Researcher: The target is putative steroid dehydrogenase 2 from Caenorhabditis elegans.

Target sequence: MDIQWFATGVGAAVVLYIFYHFIRIILNILVPYAFCQPIDLKKKAGASWAVVTGATDGIGKSYSFELARRGFNVYIVSRTQSKLEQTKKDILEKQPDIEVRFATYDFTNPSVTDYEKLLSKLNEVSVGILINNVGMFFDYPEMLHKINGGIDSIANVIIINTLPATLLSAGILPQMVSRKAGIIVNIGSFAGVVKLAEWSIYSATKKYVEWLTGCLRKEYSHHGIIFQAITPAMVATKMAGNPNTSFFCPDSDTFARSALNTIGHASETTGYIAHQIQCEILKLLPDFVIDRSIKKGNAEFREKALAKSENKPLA

Starting binder: DFEKELKKFLKSLRKSLKKAKKIAKKLKKDGNPILAILLVLIVFYVEFVKFAFDNDGFDGFFFFIF

Backbone model:
Amino acid sequence: MDIQWFATGVGAAVVLYIFYHFIRIILNILVPYAFCQPIDLKKKAGASWAVVTGATDGIGKSYSFELARRGFNVYIVSRTQSKLEQTKKDILEKQPDIEVRFATYDFTNPSVTDYEKLLSKLNEVSVGILINNVGMFFDYPEMLHKINGGIDSIANVIIINTLPATLLSAGILPQMVSRKAGIIVNIGSFAGVVKLAEWSIYSATKKYVEWLTGCLRKEYSHHGIIFQAITPAMVATKMAGNPNTSFFCPDSDTFARSALNTIGHASETTGYIAHQIQCEILKLLPDFVIDRSIKKGNAEFREKALAKSENKPLA
Amino acid sequence: DFEKELKKFLKSLRKSLKKAKKIAKKLKKDGNPILAILLVLIVFYVEFVKFAFDNDGFDGFFFFIF
Repeated sequence: MDIQWFATGVGAAVVLYIFYHFIRIILNILVPYAFCQPIDLKKKAGASWAVVTGATDGIGKSYSFELARRGFNVYIVSRTQSKLEQTKKDILEKQPDIEVRFATYDFTNPSVTDYEKLLSKLNEVSVGILINNVGMFFDYPEMLHKINGGIDSIANVIIINTLPATLLSAGILPQMVSRKAGIIVNIGSFAGVVKLAEWSIYSATKKYVEWLTGCLRKEYSHHGIIFQAITPAMVATKMAGNPNTSFFCPDSDTFARSALNTIGHASETTGYIAHQIQCEILKLLPDFVIDRSIKKGNAEFREKALAKSENKPLA
Repeated sequence: DFEKELKKFLKSLRKSLKKAKKIAKKLKKDGNPILAILLVLIVFYVEFVKFAFDNDGFDGFFFFIF
């Protein structure tokens, strides 16, 4: 075999591989966010109710408002009854012709019996869309053995980031299967797309959400049910520390509208065009570059968080 | 500071592409146009990785993933 002919063949294969991936990058950015019209969600869902967890703040609240604007009745689920009452009132002020229900649930509670009670209430309505948004992260990045709050805090993050999405999906799917229609959106994070030192539990639980969504998509592929994983970067929320809005850090209403417009067009996406650009650039970089950036960012985050805690009253 | 570092990157990229252009022309003459294309792509990628590394992974750009 001529060694120059072999080298040319290998080079051609590498060039074609590079070109293929370049095209995929462009399509991942442009197709969901520039070239597709939003689908009729109520028609595709086949039922009139949207269930949203973590619905009294941030992304979950904005999802609830946008789904109501699109004509869904909304069932909001969160820990604090007074916030649920206020969110219900705020939704109905803007959308007086839809119904709003709420249920209280502390999603750090792993009780199967209590989940069965919640699911009994949720299954009283025809659920077209389930938004599994509830979650939390740690006060600051830290090595596993040093996490503030210890194993109690670790367990709570594992429970709230994984169990509600899993159990609520399992409990609502029977009605969606019977109807051969439904939409389940699981809110992950870009933190689950990469392995992050000092965010190990958070990163792992967000990977769980992404992975579970993909498995269920395959499992239910012939049942008319859409499973979407949304992996956002920074959104201007209380959880994120109320950052200023920018092109790369949208407000939660802008984010929710963008993300809902991708249903039916992207099975797994960041939810917002600027986040998709960030994601695709990060995928091009070797781990040692990303690790350097994360290490610096973690140190700065931790310093700021510890400085704030010196001035906070004890809970 | 990003604008300054971007100009530095573009200058370095032009230098590296100018050197690679001579080699690429020879590869085309020797009947290896695909290897010439590959050389240009590798130079661009290497310069991009250097740019990202020298700026600490674009200094907070990816920390927004939280």

Modeller: All the structures and binding effects here are computed predictions, not laboratory measurements.

Researcher: Is a variant with phenylalanine in place of Ile34, tyrosine in place of Phe53, leucine in place of Phe62 and glycine in place of Ile65 a gain or a loss for binding?

Modeller: A predicted gain, making it the best design so far. Phe34 extends its reach to the target's Thr8 and Val15, and Tyr53 adds a hydrogen bond to target Arg292. The pose shifts: Leu62 loses most of its packing, while Gly65 trades side-chain packing for backbone hydrogen bonds to target Ser189, Tyr202 and Pro232. No single swap can take the credit.

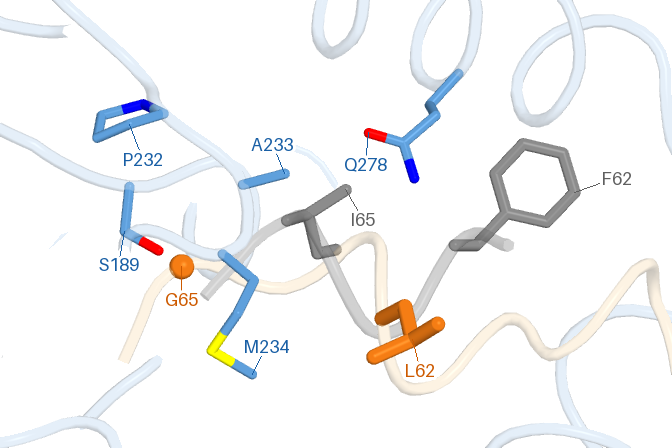
Glycine in place of Ile65 and leucine in place of Phe62 (old side chains gray, new orange), with the old binder overlaid on the new pose near target Ser189, Pro232 and Met234 (blue). These views use one predicted model apiece and draw its polar contacts as dashes; only those that persist from model to model count as bonds in the text.

Researcher: Does leucine in place of Asp59, with tyrosine in place of Phe63, compromise recognition of the target?

Modeller: No, predicted recognition improves, and both swaps stay. Asp59 only grazes target Ser293, whereas Leu59 lies against Arg292, Ser293 and Lys296, where the long carbon stems of the charged residues may suit leucine. As the pose shifts, Tyr63 settles against the target helix from Ile294 to Phe301 and hydrogen-bonds to target Trp199 and Asn298, which a phenylalanine side chain cannot do.

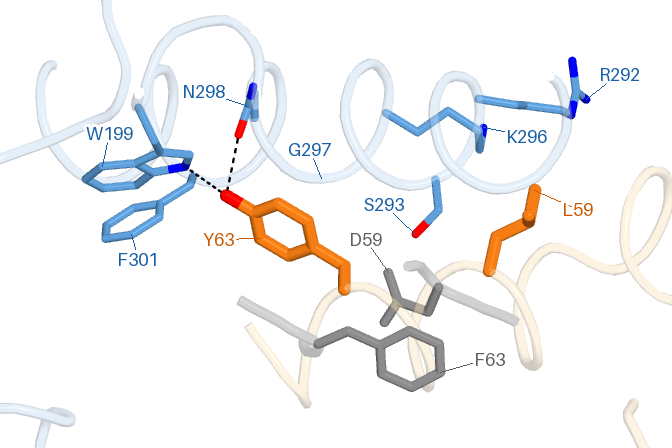
Tyrosine in place of Phe63 and leucine in place of Asp59, overlaid in the new pose near target Trp199, Arg292, Lys296 and Asn298.

Researcher: With tyrosines in place of Phe61 and Phe66, does the binder bind more or less avidly?

Modeller: Far less avidly, by prediction, so both phenylalanines stay. Tyr61 loses its packing against target Phe248 and Gln278. In a shifted pose, Tyr66 leaves the target's greasy Phe190, Val194, Leu196 and Leu282 for a site with hydrogen bonds to Asn133 and Tyr202. Those bonds apparently do not repay the lost packing.

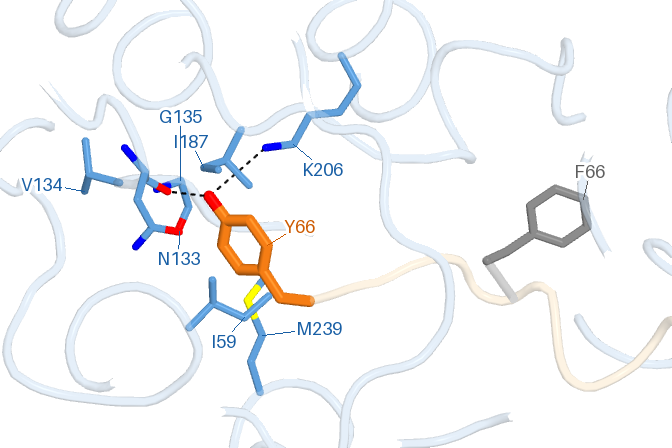
Tyrosine in place of Phe66, overlaid in the new pose near target Ile59, Asn133, Ile187 and Met239.

Researcher: Is leucine in place of Phe34, with proline in place of Tyr53, a gain or a loss?

Modeller: A large predicted loss, and neither is kept. No reliable pose emerges, so the new contacts are unknown. Both swaps remove rings that rest on the target, and proline, lacking a backbone NH, may distort the binder's second helix.

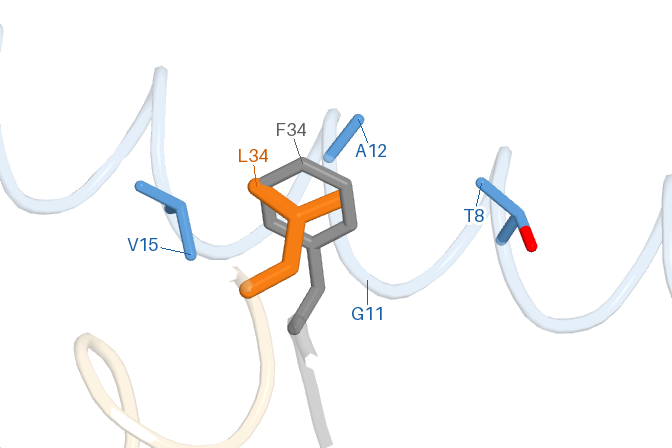
Leucine in place of Phe34, near target Thr8, Gly11, Ala12 and Val15.

Researcher: Does leucine in place of Val49, with valine in place of Leu59, compromise recognition?

Modeller: Yes, predicted recognition suffers badly, so both are dropped. Leu49 holds target Pro286 but loses Phe288. Val59 retains only target Ser293, probably being too short to span Arg292 and Lys296, and the binder's Tyr63 loses hydrogen bonds to target Trp199 and Ser293.

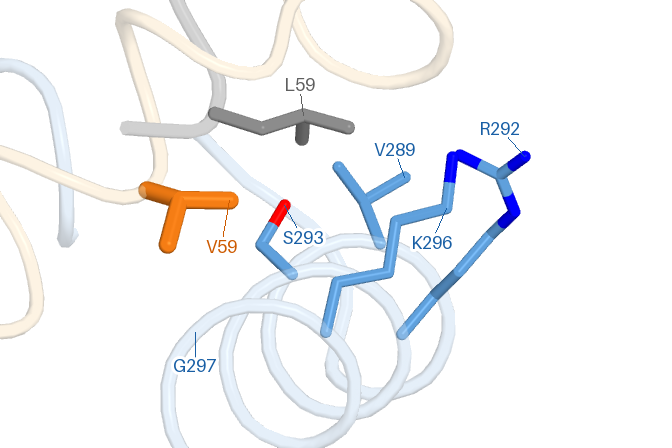
Valine in place of Leu59, near target Arg292, Ser293 and Lys296.

Researcher: With glutamine in place of Asn32 and phenylalanine in place of Leu35, is binding more or less avid?

Modeller: More avid, by prediction, and this becomes the best design so far. Neither old residue has a steady contact at this stage. From a binder loop, the longer Gln32 hydrogen-bonds to target Thr8 and the backbone of Gln4. Phe35 covers target Ala7 and Gly11, whose small size plausibly leaves room for a ring.

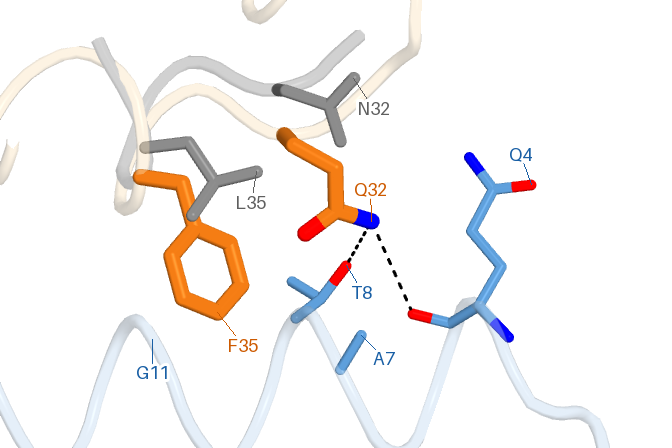
Glutamine in place of Asn32 and phenylalanine in place of Leu35, near target Gln4, Ala7, Thr8 and Gly11.

Researcher: Is proline in place of Tyr53, with tryptophan in place of Tyr63, a gain or a loss?

Modeller: A large computed loss, so the tyrosines remain. The binder cannot be placed with confidence. Proline may again disturb the helix, and tryptophan may not fit where Tyr63 bonds to target Trp199 and Asn298.

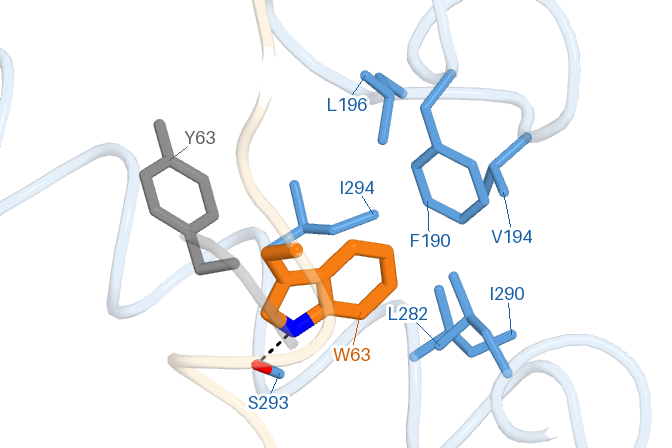
Tryptophan in place of Tyr63, near target Phe190, Leu196, Ser293 and Ile294.

Researcher: Does arginine in place of Ala52, with lysine in place of Leu59, compromise recognition?

Modeller: Yes, severely in the prediction, and neither carries forward. Without a trustworthy pose, the reasons are guesses. Arginine brings bulk and charge where Ala52 just brushes target Leu285 and Val289, and lysine could be repelled by target Arg292 and Lys296.

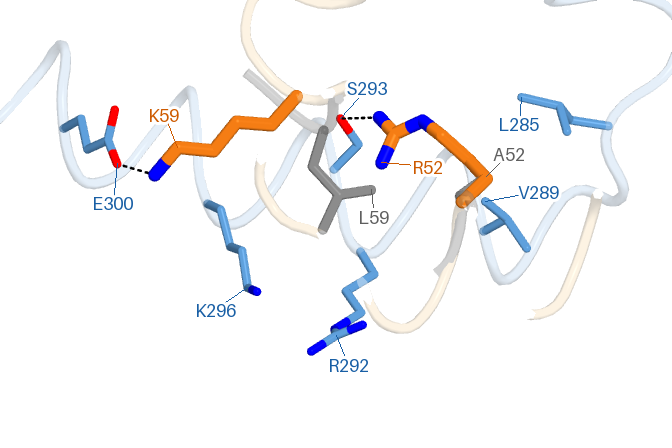
Lysine in place of Leu59 and arginine in place of Ala52, near target Leu285, Val289, Arg292 and Lys296.

Researcher: Take methionine in place of Asp30, leucine in place of Val49, glutamine in place of Tyr53 and valine in place of Leu59. Is binding more or less avid?

Modeller: Much less avid, as modelled, so the best design so far stands. Met30 preserves the backbone bond to target Gln4. However, Leu49 and Gln53 both lose target Phe288, and Gln53 and Val59 both lose target Arg292. Thinner packing along that helix is the likely cost.

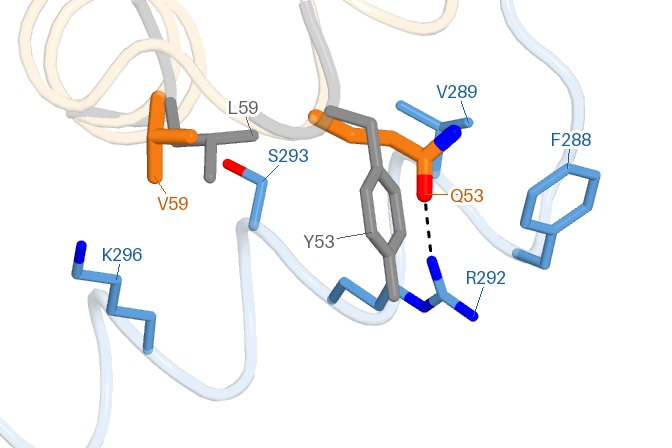
Valine in place of Leu59 and glutamine in place of Tyr53, near target Phe288, Val289, Arg292 and Lys296.

Researcher: Is glycine in place of Ala52, with valine in place of Leu59, a gain or a loss?

Modeller: A large predicted loss, and both are discarded. Val59 loses target Arg292 and Lys296, and a regained salt bridge from binder Asp56 to Arg292 does not rescue the variant. Valine is a recurring suspect but never appears alone. Here Gly52, which hardly meets the target, may also loosen its own helix.

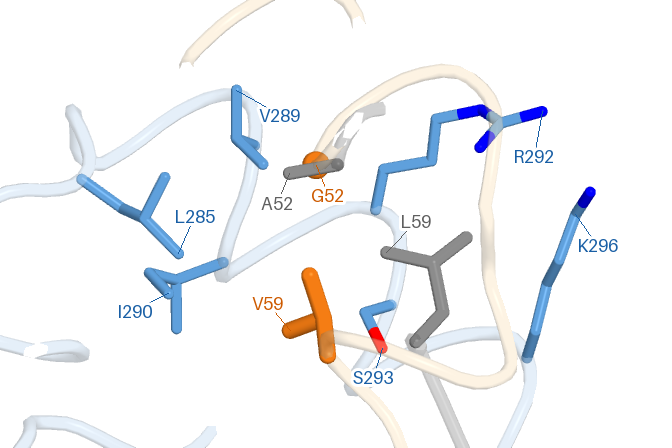
Valine in place of Leu59 and glycine in place of Ala52, near target Val289, Arg292, Ser293 and Lys296.

Researcher: Does methionine in place of Phe35, with leucine in place of Tyr45, compromise recognition?

Modeller: Yes, modelled recognition falls sharply, so neither stays. Met35 only skims target Ala7 and Gly11, and Leu45 lacks the hydroxyl to bond with the backbone of target Leu284. The binder's Asp30 and Gln32 also lose their hydrogen bonds to the target.

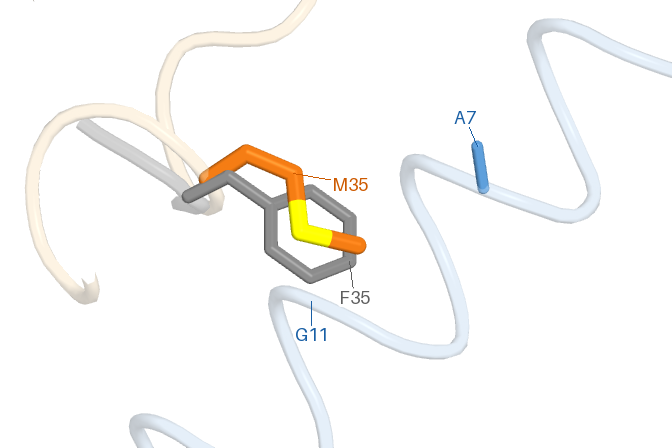
Methionine in place of Phe35, near target Ala7 and Gly11.

Researcher: With lysine in place of Arg14 and asparagine in place of Phe64, is binding more or less avid?

Modeller: Apparently neither; predicted binding is about the same, and the swaps are not adopted. Binder position 14 has no steady contact either way. Asn64 gives up packing against target Met234 and Cys249, while Phe66 gains target Ile294, so the ring at 64 may be dispensable.

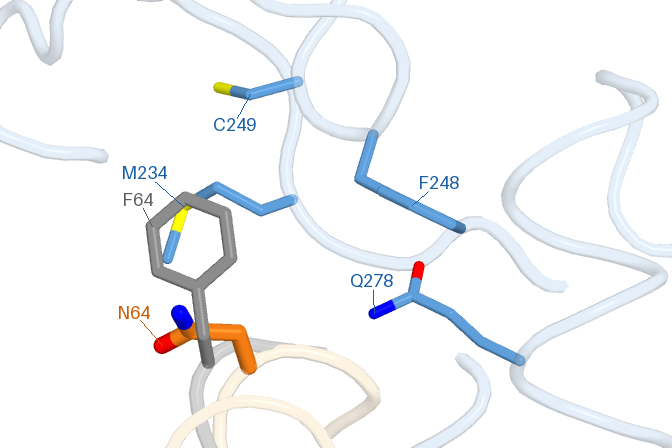
Asparagine in place of Phe64, near target Met234, Cys249 and Gln278.

Researcher: Consider arginine in place of Phe34, glutamate in place of Tyr45, phenylalanine in place of Leu62 and leucine in place of Phe66. Gain or loss?

Modeller: A large predicted loss with no dependable pose, so none is kept. Charges probably sit poorly by the target's Ala12, Val15 and Leu284, and leucine may underfill the patch Phe66 covers, but the effects cannot be separated.

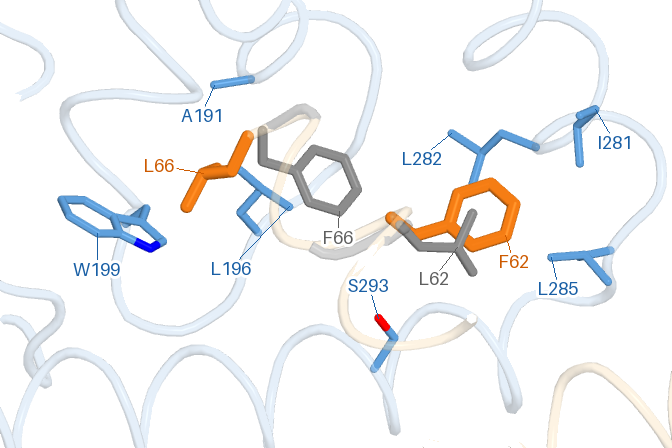
Leucine in place of Phe66 and phenylalanine in place of Leu62, near target Leu196, Leu282, Leu285 and Ser293.

Researcher: Does methionine in place of Phe35, with glutamate in place of Tyr53, compromise recognition?

Modeller: Yes, computed recognition is far worse, and both rings stay. Met35 still packs against target Ala7 and Gly11 here. Glu53 keeps the backbone bond to target Arg292 but loses the packing on Phe288, Val289 and Arg292, suggesting that this surface favors a ring over a complementary charge.

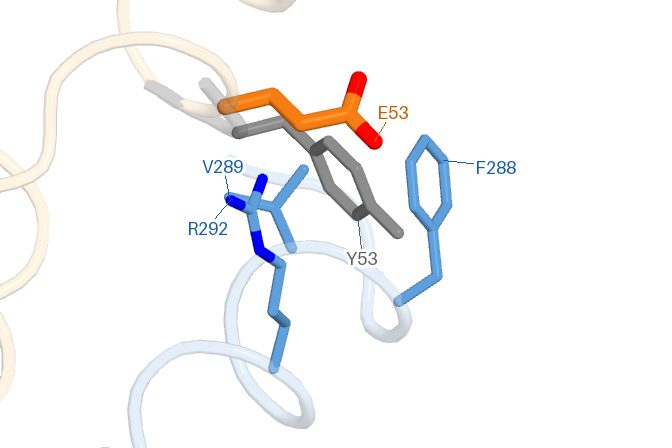
Glutamate in place of Tyr53, near target Phe288, Val289 and Arg292.

Researcher: With tryptophans in place of Phe34 and Phe48, phenylalanine in place of Tyr53 and histidine in place of Phe64, is binding more or less avid?

Modeller: Less avid, by prediction, so the variant is set aside. Trp48 adds target Ile281 and Leu284, and Phe53 keeps tyrosine's contacts. But Trp34 loses target Thr8, His64 loses target Cys249, and Tyr63 slips off target Phe301. The contacts do not single out a cause.

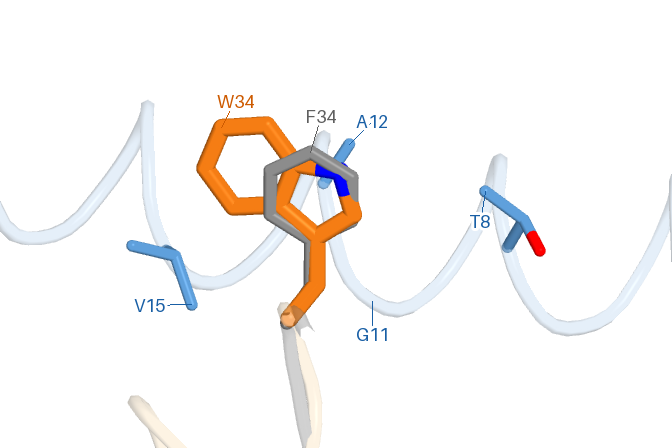
Tryptophan in place of Phe34, near target Thr8, Gly11, Ala12 and Val15.

Researcher: Is tryptophan in place of Phe61, with alanine in place of Gly65, a gain or a loss?

Modeller: Seemingly neither; it is a predicted wash, and the best design so far is unchanged. Trp61 adds target Ile281, and Ala65 sits more closely against target Phe190 and Gln278, while binder Leu38 loses target Val15. The extra bulk seems tolerated but unrewarded.

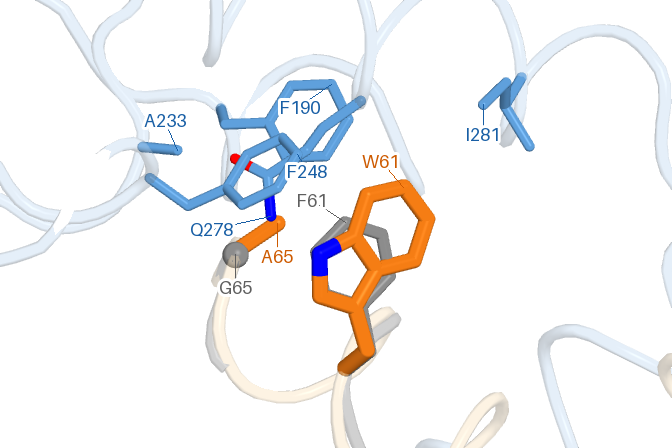
Tryptophan in place of Phe61 and alanine in place of Gly65, near target Phe190, Phe248, Gln278 and Ile281.

Researcher: Does arginine in place of Leu10, with serine in place of Asn55, compromise recognition?

Modeller: No, predicted recognition improves, and both are kept. Position 10 lies in the binder's first helix and 55 in a loop. Neither steadily touches the target before or after, so the contacts do not explain the gain.

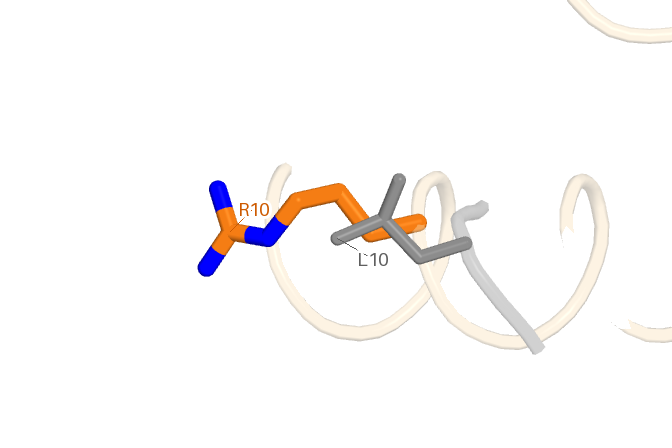
Arginine in place of Leu10, with no target residue close enough to show.

Researcher: Which design is best overall?

Modeller: That last variant, which is predicted to bind far better than the starting binder. It carries Arg10, Gln32, Phe34, Phe35, Tyr53, Ser55, Leu59, Leu62, Tyr63 and Gly65.

Final sequence: DFEKELKKFRKSLRKSLKKAKKIAKKLKKDGQPFFAILLVLIVFYVEFVKFAYDSDGFLGFLYFGF

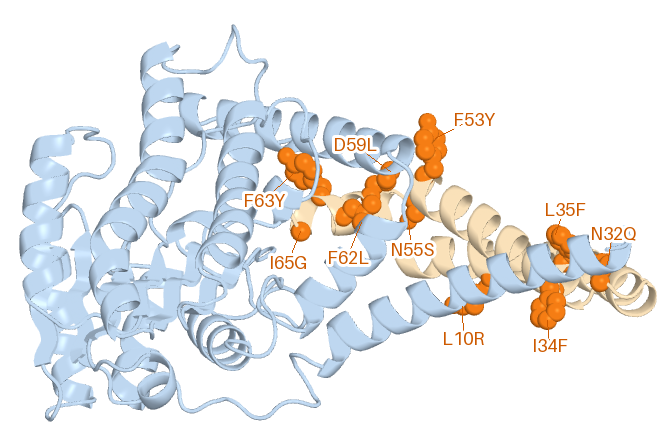
The final complex, with the target pale blue, the binder pale orange and side chains that differ from the start as orange spheres.

Researcher: What does this target want from a binder?

Modeller: The predictions favor broad hydrophobic packing edged with hydrogen bonds, though each preference is inferred from grouped swaps. Against the target's N-terminal helix, they favor phenylalanines at binder positions 34 and 35, aliphatic residues at 37, 38 and 41, and Gln32 bonding to target Thr8.

Along target Leu284 to Phe301, they favor hydrogen-bonding tyrosines at 45 and 63, rings at 48, 53 and 58, valine at 49 and leucine at 59, with Asp56 pairing with target Lys296. Phe61 suits the site by target Phe248, and Phe66 the greasy patch around target Phe190. Binder positions 64 and 65 look more forgiving.

The predictions disfavor variants with proline, glutamine or glutamate at 53, valine or lysine at 59, leucine at 49, methionine at 35, charges at 34, 45 or 52, or tyrosines at both 61 and 66.